Target, a bacterial winged helix-turn-helix domain-containing protein: MEHEIGEAAGQIWRWLEENGETTVARLKQDTKLTEPLVYMGIGWLAREGKIELIKDKRTVKVVLNRSRAA

Starting antibody Fv, numbered sequentially along its heavy (H:) and light (L:) chains: VH: QVQLVQSGAEVKKPGASVKVSCKASGYTFTSYAIHWVRQAPGQGLEWMGYINANGGHTKYAQNFQDRVTMTRDTSISTAYMELSRLRSDDTAVYYCARRGSKRSGSSFLYWGQGTTVTVSS VL: DIVMSQSPSSLSASVGDRVTITCKSSQSVDFFDKGATFLAWYQQKPGKSPKLLIYWARRRESGVPDRFSGSGSGTDFTLTISSLQPEDFATYYCQQQYRGYTFGQGTKLEIK

Predicted structure:
């Protein structure tokens, strides 16, 4: 369970680096992760400070935090 | 069915530039970055960089930072890699690659057929 | 940058043998404890593009025979071929995908 969530988080993180800012809907579509795993993975990344969630009108955008130590 | 089809072989002199194309089909081009990897004769694989097809954002390997330019044309689903100031040790097969979807992570599932670039004086 | 070192550089083995190839990274390629492990294994035959065998260190890509398996975490990784077949003659590469996309130098497998 936790391992599966951590894998989803890692997949989302690398997807964002290659593809840039996105919406949750597009992330679900393009990663093929189930909706629960997308949200749990996003929660993991947000807790770790790897992303920001930005509310833009009716959508939530997922934006990779720029790492100073990357 | 995902396909990456590259341009044909090139022969160049030292100091010239080469531009290799990679035409993508079978998927939404703007959803995935295109990576470039080269392989000199008898040598290993060397990652050169990627381009994000949607916004055009690039990341280059340090060794190529000063000489490589990656671009794309979304209207024809094509990515390009241009290497300038060619040297004889740039002789290699150049591949474009795309990661797999789903659980394949960042691993390169789809590869072009390769483009041989020969740099000789 | 993360340096990837493979060993051995080449080896010869017989059909039916169990073959082990190792890969070491200069830094951990784990995405946190219990997260993703950003390591892949590729097979390349002469004149052909590389073929993905293993992703996330341990997961076999669709269509890859069961005799191929990956293991390891952190900095130490192993590709195992449990019963070598004639078609497994190739060069094998590991690749990290944690920071950049660096490949190991390759392991050439020759079949006696």
């Amino acid at each position: 369970m936790e391992h599966e969530i951590g894998e989803a988080a890692g997949q989302i993180w690398r997807w964002l680096e290659e593809n840039g800012e996105t919406t949750v809907a597009r992330l679900k579509q393009d990663t093929k992760l189930t909706e629960p795993l997308v949200y749990m993975g996003i929660g993991w990344l947000a807790r770790e400070g790897k992303i920001e969630l930005i509310k833009d009108k009716r959508t939530v955008k997922v934006v990779l935090n720029r790492s100073r130590a990357a | 069915q995902v396909q990456l089809v590259q341009s044909g072989a090139e022969v160049k002199k030292p100091g010239a530039s080469v531009k290799v194309s990679c035409k993508a089909s079978g998927y939404t081009f703007t959803s995935y970055a295109i990576h470039w990897v080269r392989q000199a004769p008898g040598q290993g694989l060397e990652w050169m960089g990627y381009i994000n097809a949607n916004g055009g954002h690039t990341k280059y390997a340090q060794n190529f930072q000063d000489r490589v330019t990656m671009t794309r044309d979304t209207s024809i689903s094509t990515a390009y890699m241009e290497l300038s100031r060619l040297r004889s040790d740039d002789t290699a097969v150049y591949y474009c690659a795309r990661r797999g979807s789903k659980r394949s992570g960042s691993s390169f599932l789809y590869w072009g057929q390769g483009t041989t670039v020969t740099v000789s004086s | 940058d993360i340096v990837m070192s493979q060993s051995p550089s080449s080896l010869s083995a017989s059909v039916g043998d169990r073959v082990t190839i190792t890969c070491k990274s200069s830094q951990s390629v784990d995405f946190f404890d219990k997260g993703a492990t950003f390591l892949a294994w590729y097979q390349q035959k002469p004149g052909k593009s590389p073929k993905l065998l293993i992703y996330w260190a341990r997961r076999r890509e669709s269509g890859v025979p069961d005799r191929f398996s990956g293991s390891g975490s952190g900095t130490d990784f192993t590709l195992t071929i449990s019963s070598l077949q004639p078609e497994d003659f190739a060069t094998y590469y590991c690749q990290q995908q944690y920071r950049g996309y660096t490949f190991g130098q390759g392991t050439k497998l020759e079949i006696k």

Every structure here is a computed model, and every binding outcome is a prediction drawn from those models rather than a measurement.

Q: The starting design is the first template, the design to beat. It has no reliable pose on the target, so no contacts can be assigned to H:A33 in CDR-H1. H:A33Q: keep or toss, binding-wise?

A: Toss; predicted binding worsens. The variant cannot be placed reliably either, so contacts do not explain why glutamine fares worse.

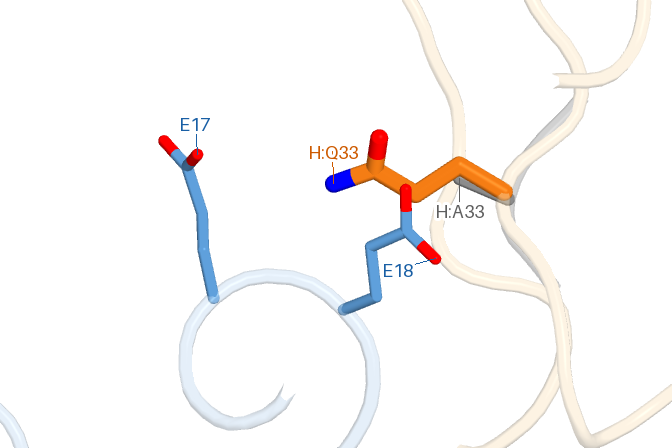
H:A33Q near target E17 and E18, with the old binder laid onto the new pose, the old side chain in gray, the new in orange and target residues in blue. Each close-up shows one of several predicted models, with close polar atoms joined by dashes; the discussion ignores those that don't recur across predictions.

Q: H:Y50, in CDR-H2, likewise has no assignable partners. True or false: H:Y50I would boost the binder's predicted affinity for the target.

A: False; predicted affinity stays about level, and the template is unchanged. Isoleucine rests against target E18, but this brings no evident advantage.

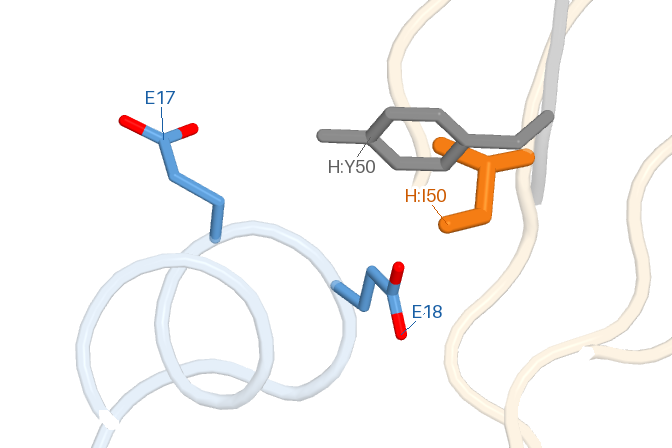
H:Y50I beside target E17 and E18.

Q: L:F32L and L:G35H alter two CDR-L1 residues whose contacts are also uncertain. Could you tell me whether this variant loses or gains predicted affinity relative to the template?

A: It gains predicted affinity and becomes the template. The binder now has a credible pose, with L:L32 against target W44 and E48, and L:H35 against target E2 and W44. Leucine may fit beside the tryptophan better than phenylalanine, while histidine offers a ring where glycine had no side chain. Since the replacements come together, neither can take the credit alone.

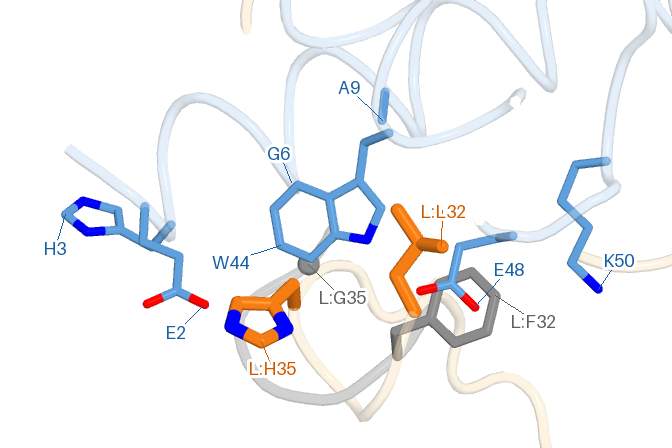
L:F32L and L:G35H among target residues including E2, W44 and E48.

Q: L:F38 in CDR-L1 lies against target G10, W13 and R14, and L:R59 in CDR-L2 forms a salt bridge with target E7. If L:F38S and L:R59N were the only differences from the template, would binding remain the same?

A: Yes, it is predicted to remain about the same, so the template stays. Serine has no lasting contact, while asparagine hydrogen-bonds to target E7. A few contacts vanish elsewhere, but new ones, including H:R99 with target R14 and L:L32 with target G6, may offset the losses.

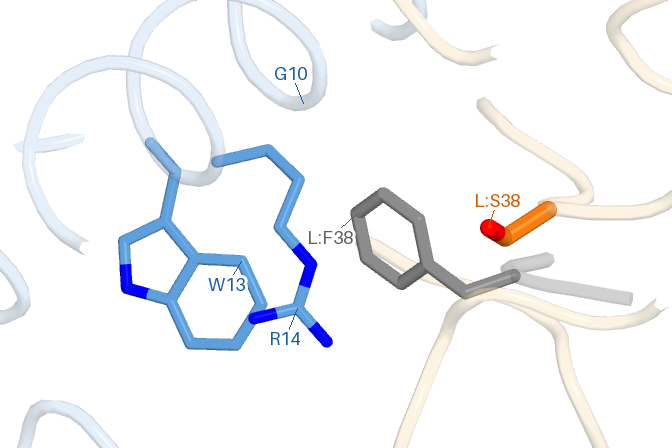
L:F38S with target G10, W13 and R14.

Q: H:A53 in CDR-H2 has no consistent partner. H:K102 in CDR-H3 touches target K32 and hydrogen-bonds through its backbone to target Q11. What's the verdict on H:A53Y with H:K102Y?

A: Neutral. Modelled binding is essentially unchanged, and neither replacement is kept. H:Y53 reaches target W15, N19, R26 and D30, hydrogen-bonding to the last two, and H:Y102 meets target Q11 and L33. However, the backbone bond to target Q11 is gone, as is that residue's contact with L:W56, so gains and losses may cancel.

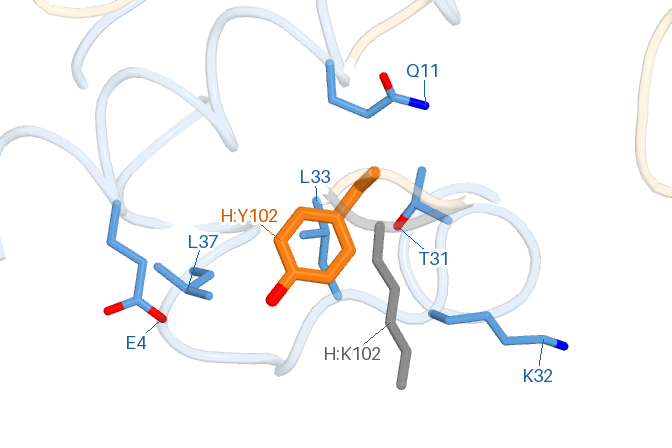
H:K102Y among target residues including Q11, K32 and L33.

Q: L:F31 in CDR-L1 nestles among target G10, W13, L45 and K50. L:Y98 in CDR-L3 touches target W13, and its backbone hydrogen-bonds to target R14. How would you characterise the binding outcome of L:F31S with L:Y98L?

A: Greatly impaired binding is predicted, and the template stands. The variant has no dependable pose. Removing two aromatic rings from around target W13 plausibly dismantles a hydrophobic anchor, though this pair does not reveal the share of each.

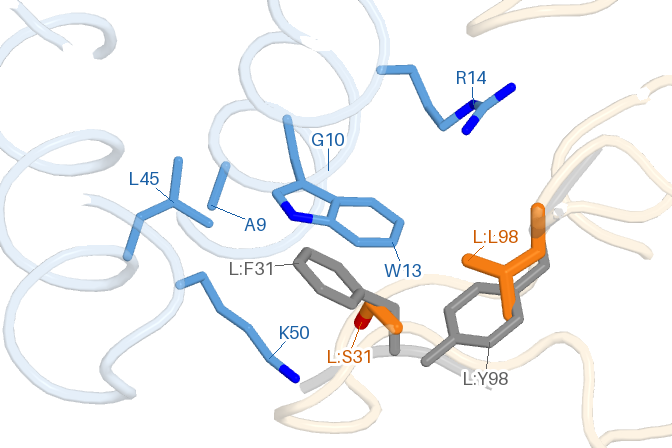
L:F31S and L:Y98L laid onto the template's pose, near target G10, W13, R14, L45 and K50.

Q: L:F31 and L:F38 both touch target G10 and W13 from CDR-L1. L:F31N with L:F38Y: keep or toss?

A: Toss; computed binding worsens sharply, and the model cannot place the binder with confidence. Suspicion falls on the polar asparagine, since even serine is tolerated in place of L:F38 in an earlier pair. A cost from tyrosine's added hydroxyl cannot be excluded.

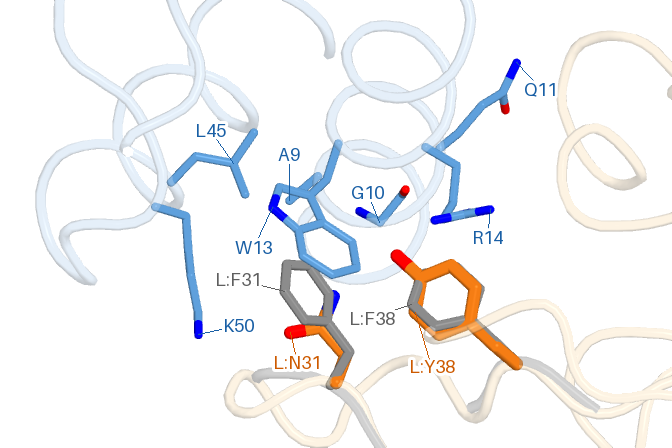
L:F31N and L:F38Y laid onto the template's pose, near target G10, W13, R14 and L45.

Q: In the current template, H:Y50 of CDR-H2 hydrogen-bonds to the backbone of target E17. True or false: H:Y50N would raise predicted affinity.

A: False; predicted affinity stays roughly level, and tyrosine remains. Asparagine bonds to target E18 instead. Elsewhere, H:H35 loses its hydrogen bond to target E18 and H:K59 its salt bridge to target E17, while H:R99 gains a bond to the backbone of target D30. This looks like an even trade of polar contacts.

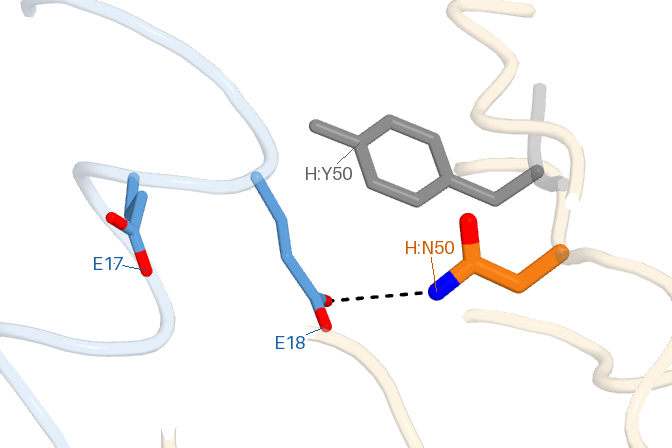
H:Y50N beside target E17 and E18.

Q: In CDR-H3, H:R99 forms a salt bridge with target E18, while H:K102 contacts target Q11 and K32. Could you say whether H:R99Y with H:K102G loses or gains predicted affinity?

A: It gains a great deal of predicted affinity, and both replacements enter the template. H:Y99 leans on target R14 and E18 and hydrogen-bonds to the latter. H:G102 keeps the backbone bond to target Q11 and adds one to the backbone of target T31. Small, flexible glycine may let the two main chains approach, but this variant alone cannot apportion the gain.

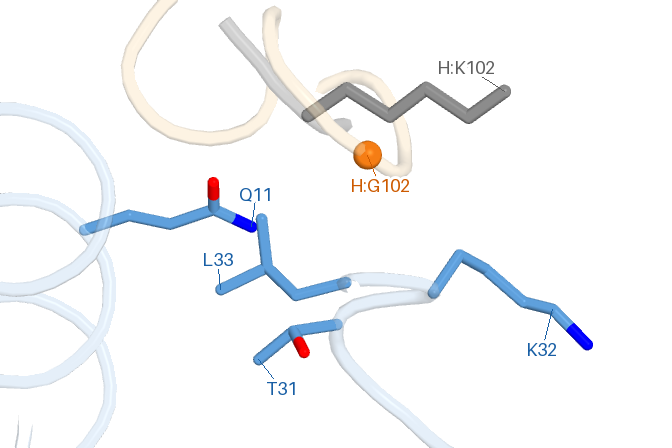
H:K102G with target Q11, T31, K32 and L33.

Q: H:G102 now bonds through its backbone to target Q11 and T31. If H:G102K were the only difference from the template, would binding remain the same?

A: No, it is predicted to decrease steeply, so glycine stays. Lysine touches target K32 but makes neither backbone bond, and H:S101 loses its own contact with that residue. This isolates glycine's value. The loop probably needs a close backbone approach that a long side chain hinders, and a positive charge beside target K32 may add to the cost.

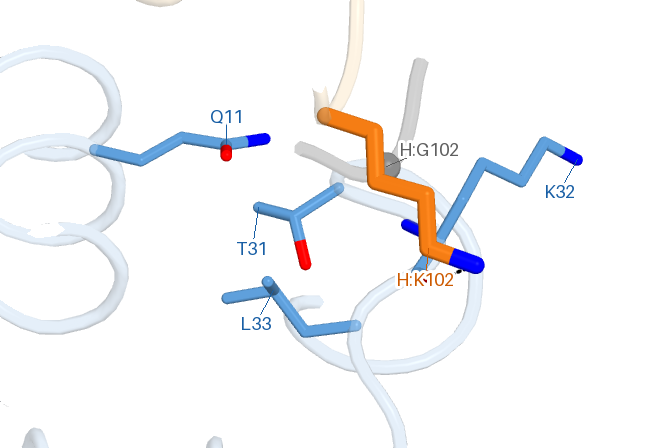
H:G102K with target Q11, T31, K32 and L33.

Q: In CDR-L1, L:L32 touches target G6, W44 and E48, while L:H35 lies against target E2 and W44 and hydrogen-bonds to the former. What's the verdict on L:L32F with L:H35L?

A: Unfavourable, with much weaker predicted binding; the template is retained. Phenylalanine spreads over target A9, W44, L45, E48 and K50 but leaves G6. L:L35 keeps histidine's packing partners, yet trades the bond to target E2 for one from its backbone to target H3. The bulkier ring may shift the loop, or leucine may suit the acidic neighbour poorly. Broader contact evidently need not mean a better fit.

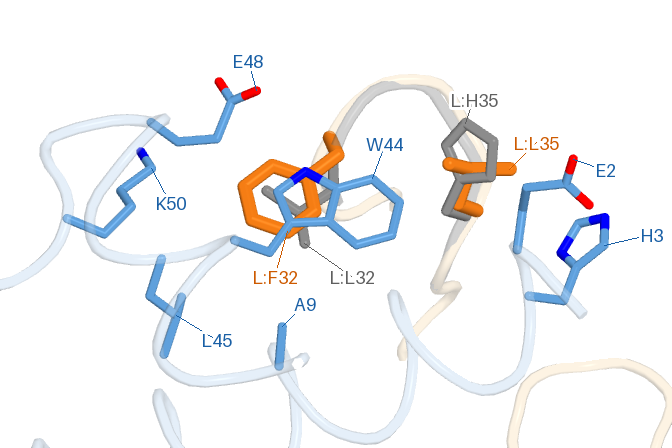
L:L32F and L:H35L among target residues including E2, H3, W44 and E48.

Q: L:F31 still sits among target G10, W13, L45 and K50. How would you characterise the outcome of L:F31N alone?

A: Severely impaired binding is predicted, and phenylalanine stays. This single replacement leaves the binder without a trustworthy pose. A small polar amide probably cannot cover the nonpolar surface of target W13 and L45 as the ring does, which also fits both earlier variants that remove L:F31.

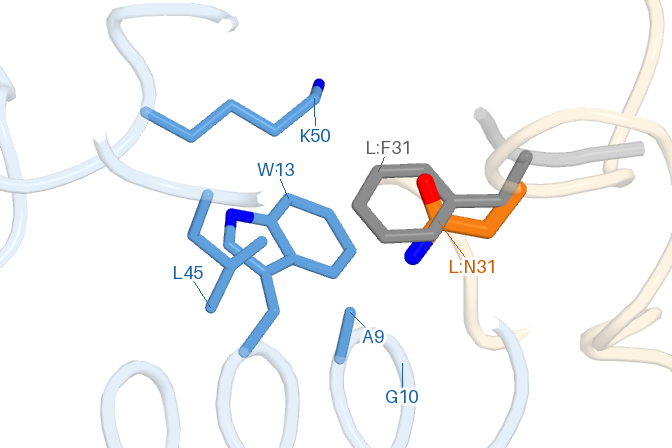
L:F31N laid onto the template's pose, near target G10, W13, L45 and K50.

Q: H:S101 in CDR-H3 touches target K32, and L:F31 occupies the patch just described. H:S101Y with L:F31H: keep or toss?

A: Toss; modelled binding is far worse. L:H31 hydrogen-bonds to target W13 and touches K50, but misses G10 and L45. H:Y101 meets target Q11, R14, W15 and T31 and bonds to E18, with which H:Y99 loses contact. A more polar ring in the hydrophobic patch, crowding in CDR-H3, or both could be responsible.

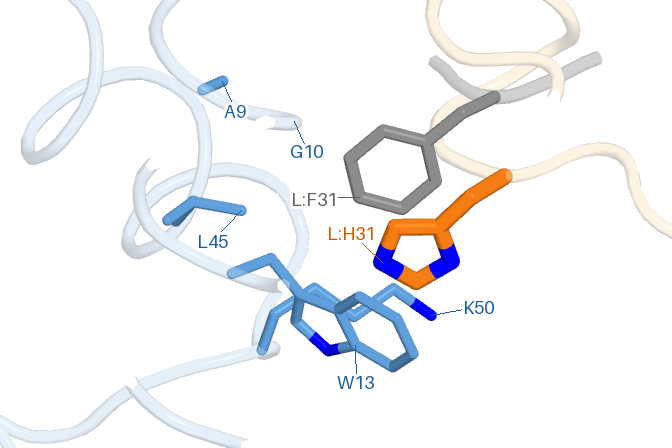
L:F31H with target A9, G10, W13, L45 and K50.

Q: H:Y99 in CDR-H3 rests on target R14 and E18, hydrogen-bonding to the glutamate. True or false: H:Y99R would boost predicted affinity.

A: True, predicted affinity goes up, and this variant becomes the template. Arginine still lies against target R14 and restores the salt bridge with target E18, which apparently outweighs having two positive charges close together. The earlier gain from H:R99Y with H:K102G therefore appears to belong to glycine.

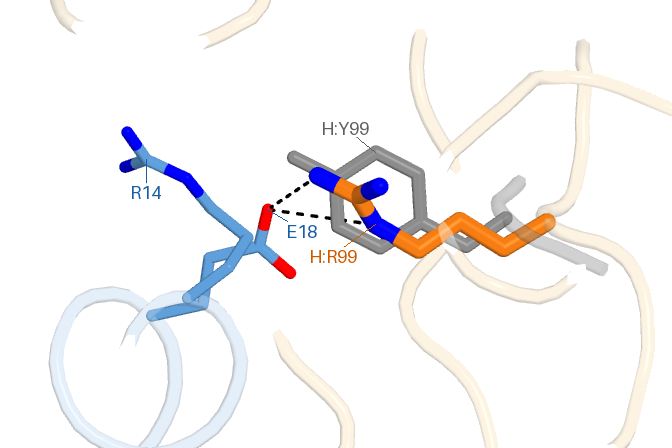
H:Y99R with target R14 and E18.

Q: H:R103 in CDR-H3 forms salt bridges with target E4 and E7, and L:H35 in CDR-L1 touches target E2 and W44. Could you tell me whether H:R103D with L:H35L loses or gains predicted affinity?

A: It loses predicted affinity by a wide margin and is set aside. Aspartate finds no stable partner and is probably repelled by the two glutamates. L:L35 touches target E2, G6 and W44, and its backbone bonds to target H3. Charge reversal is a plausible cause, but L:H35L appears in another much poorer variant and may contribute.

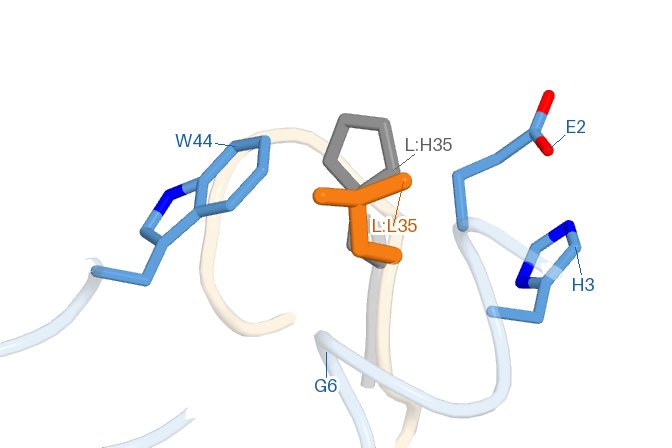
L:H35L with target E2, H3, G6 and W44.

The best design overall carries L:F32L, L:G35H and H:K102G: VH: QVQLVQSGAEVKKPGASVKVSCKASGYTFTSYAIHWVRQAPGQGLEWMGYINANGGHTKYAQNFQDRVTMTRDTSISTAYMELSRLRSDDTAVYYCARRGSGRSGSSFLYWGQGTTVTVSS VL: DIVMSQSPSSLSASVGDRVTITCKSSQSVDFLDKHATFLAWYQQKPGKSPKLLIYWARRRESGVPDRFSGSGSGTDFTLTISSLQPEDFATYYCQQQYRGYTFGQGTKLEIK

It is predicted to bind far better than the start, with moderate confidence in the modelled interface.

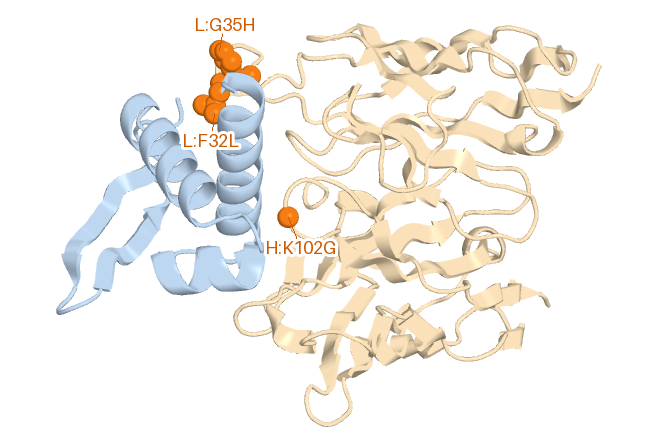
The whole final complex, with the target in pale blue, the binder in pale orange and side chains that differ from the start as orange spheres.

The predictions favor a nonpolar aromatic ring at L:F31, against target W13 and L45, and glycine at H:G102, whose backbone bonds to target Q11 and T31. They prefer arginine to tyrosine at H:R99, opposite target E18. Single replacements support all three choices. Evidence from pairs also favors L:L32 and L:H35 around target W44, and a positive H:R103 facing target E4 and E7.

H:Y50 and H:A53 appear more forgiving, as do L:F38 and L:R59 when changed together to serine and asparagine. The models argue against smaller, more polar residues in place of L:F31 and lysine in place of H:G102. Less certainly, they also discourage leucine in place of L:H35 and a negative charge facing target E4 and E7.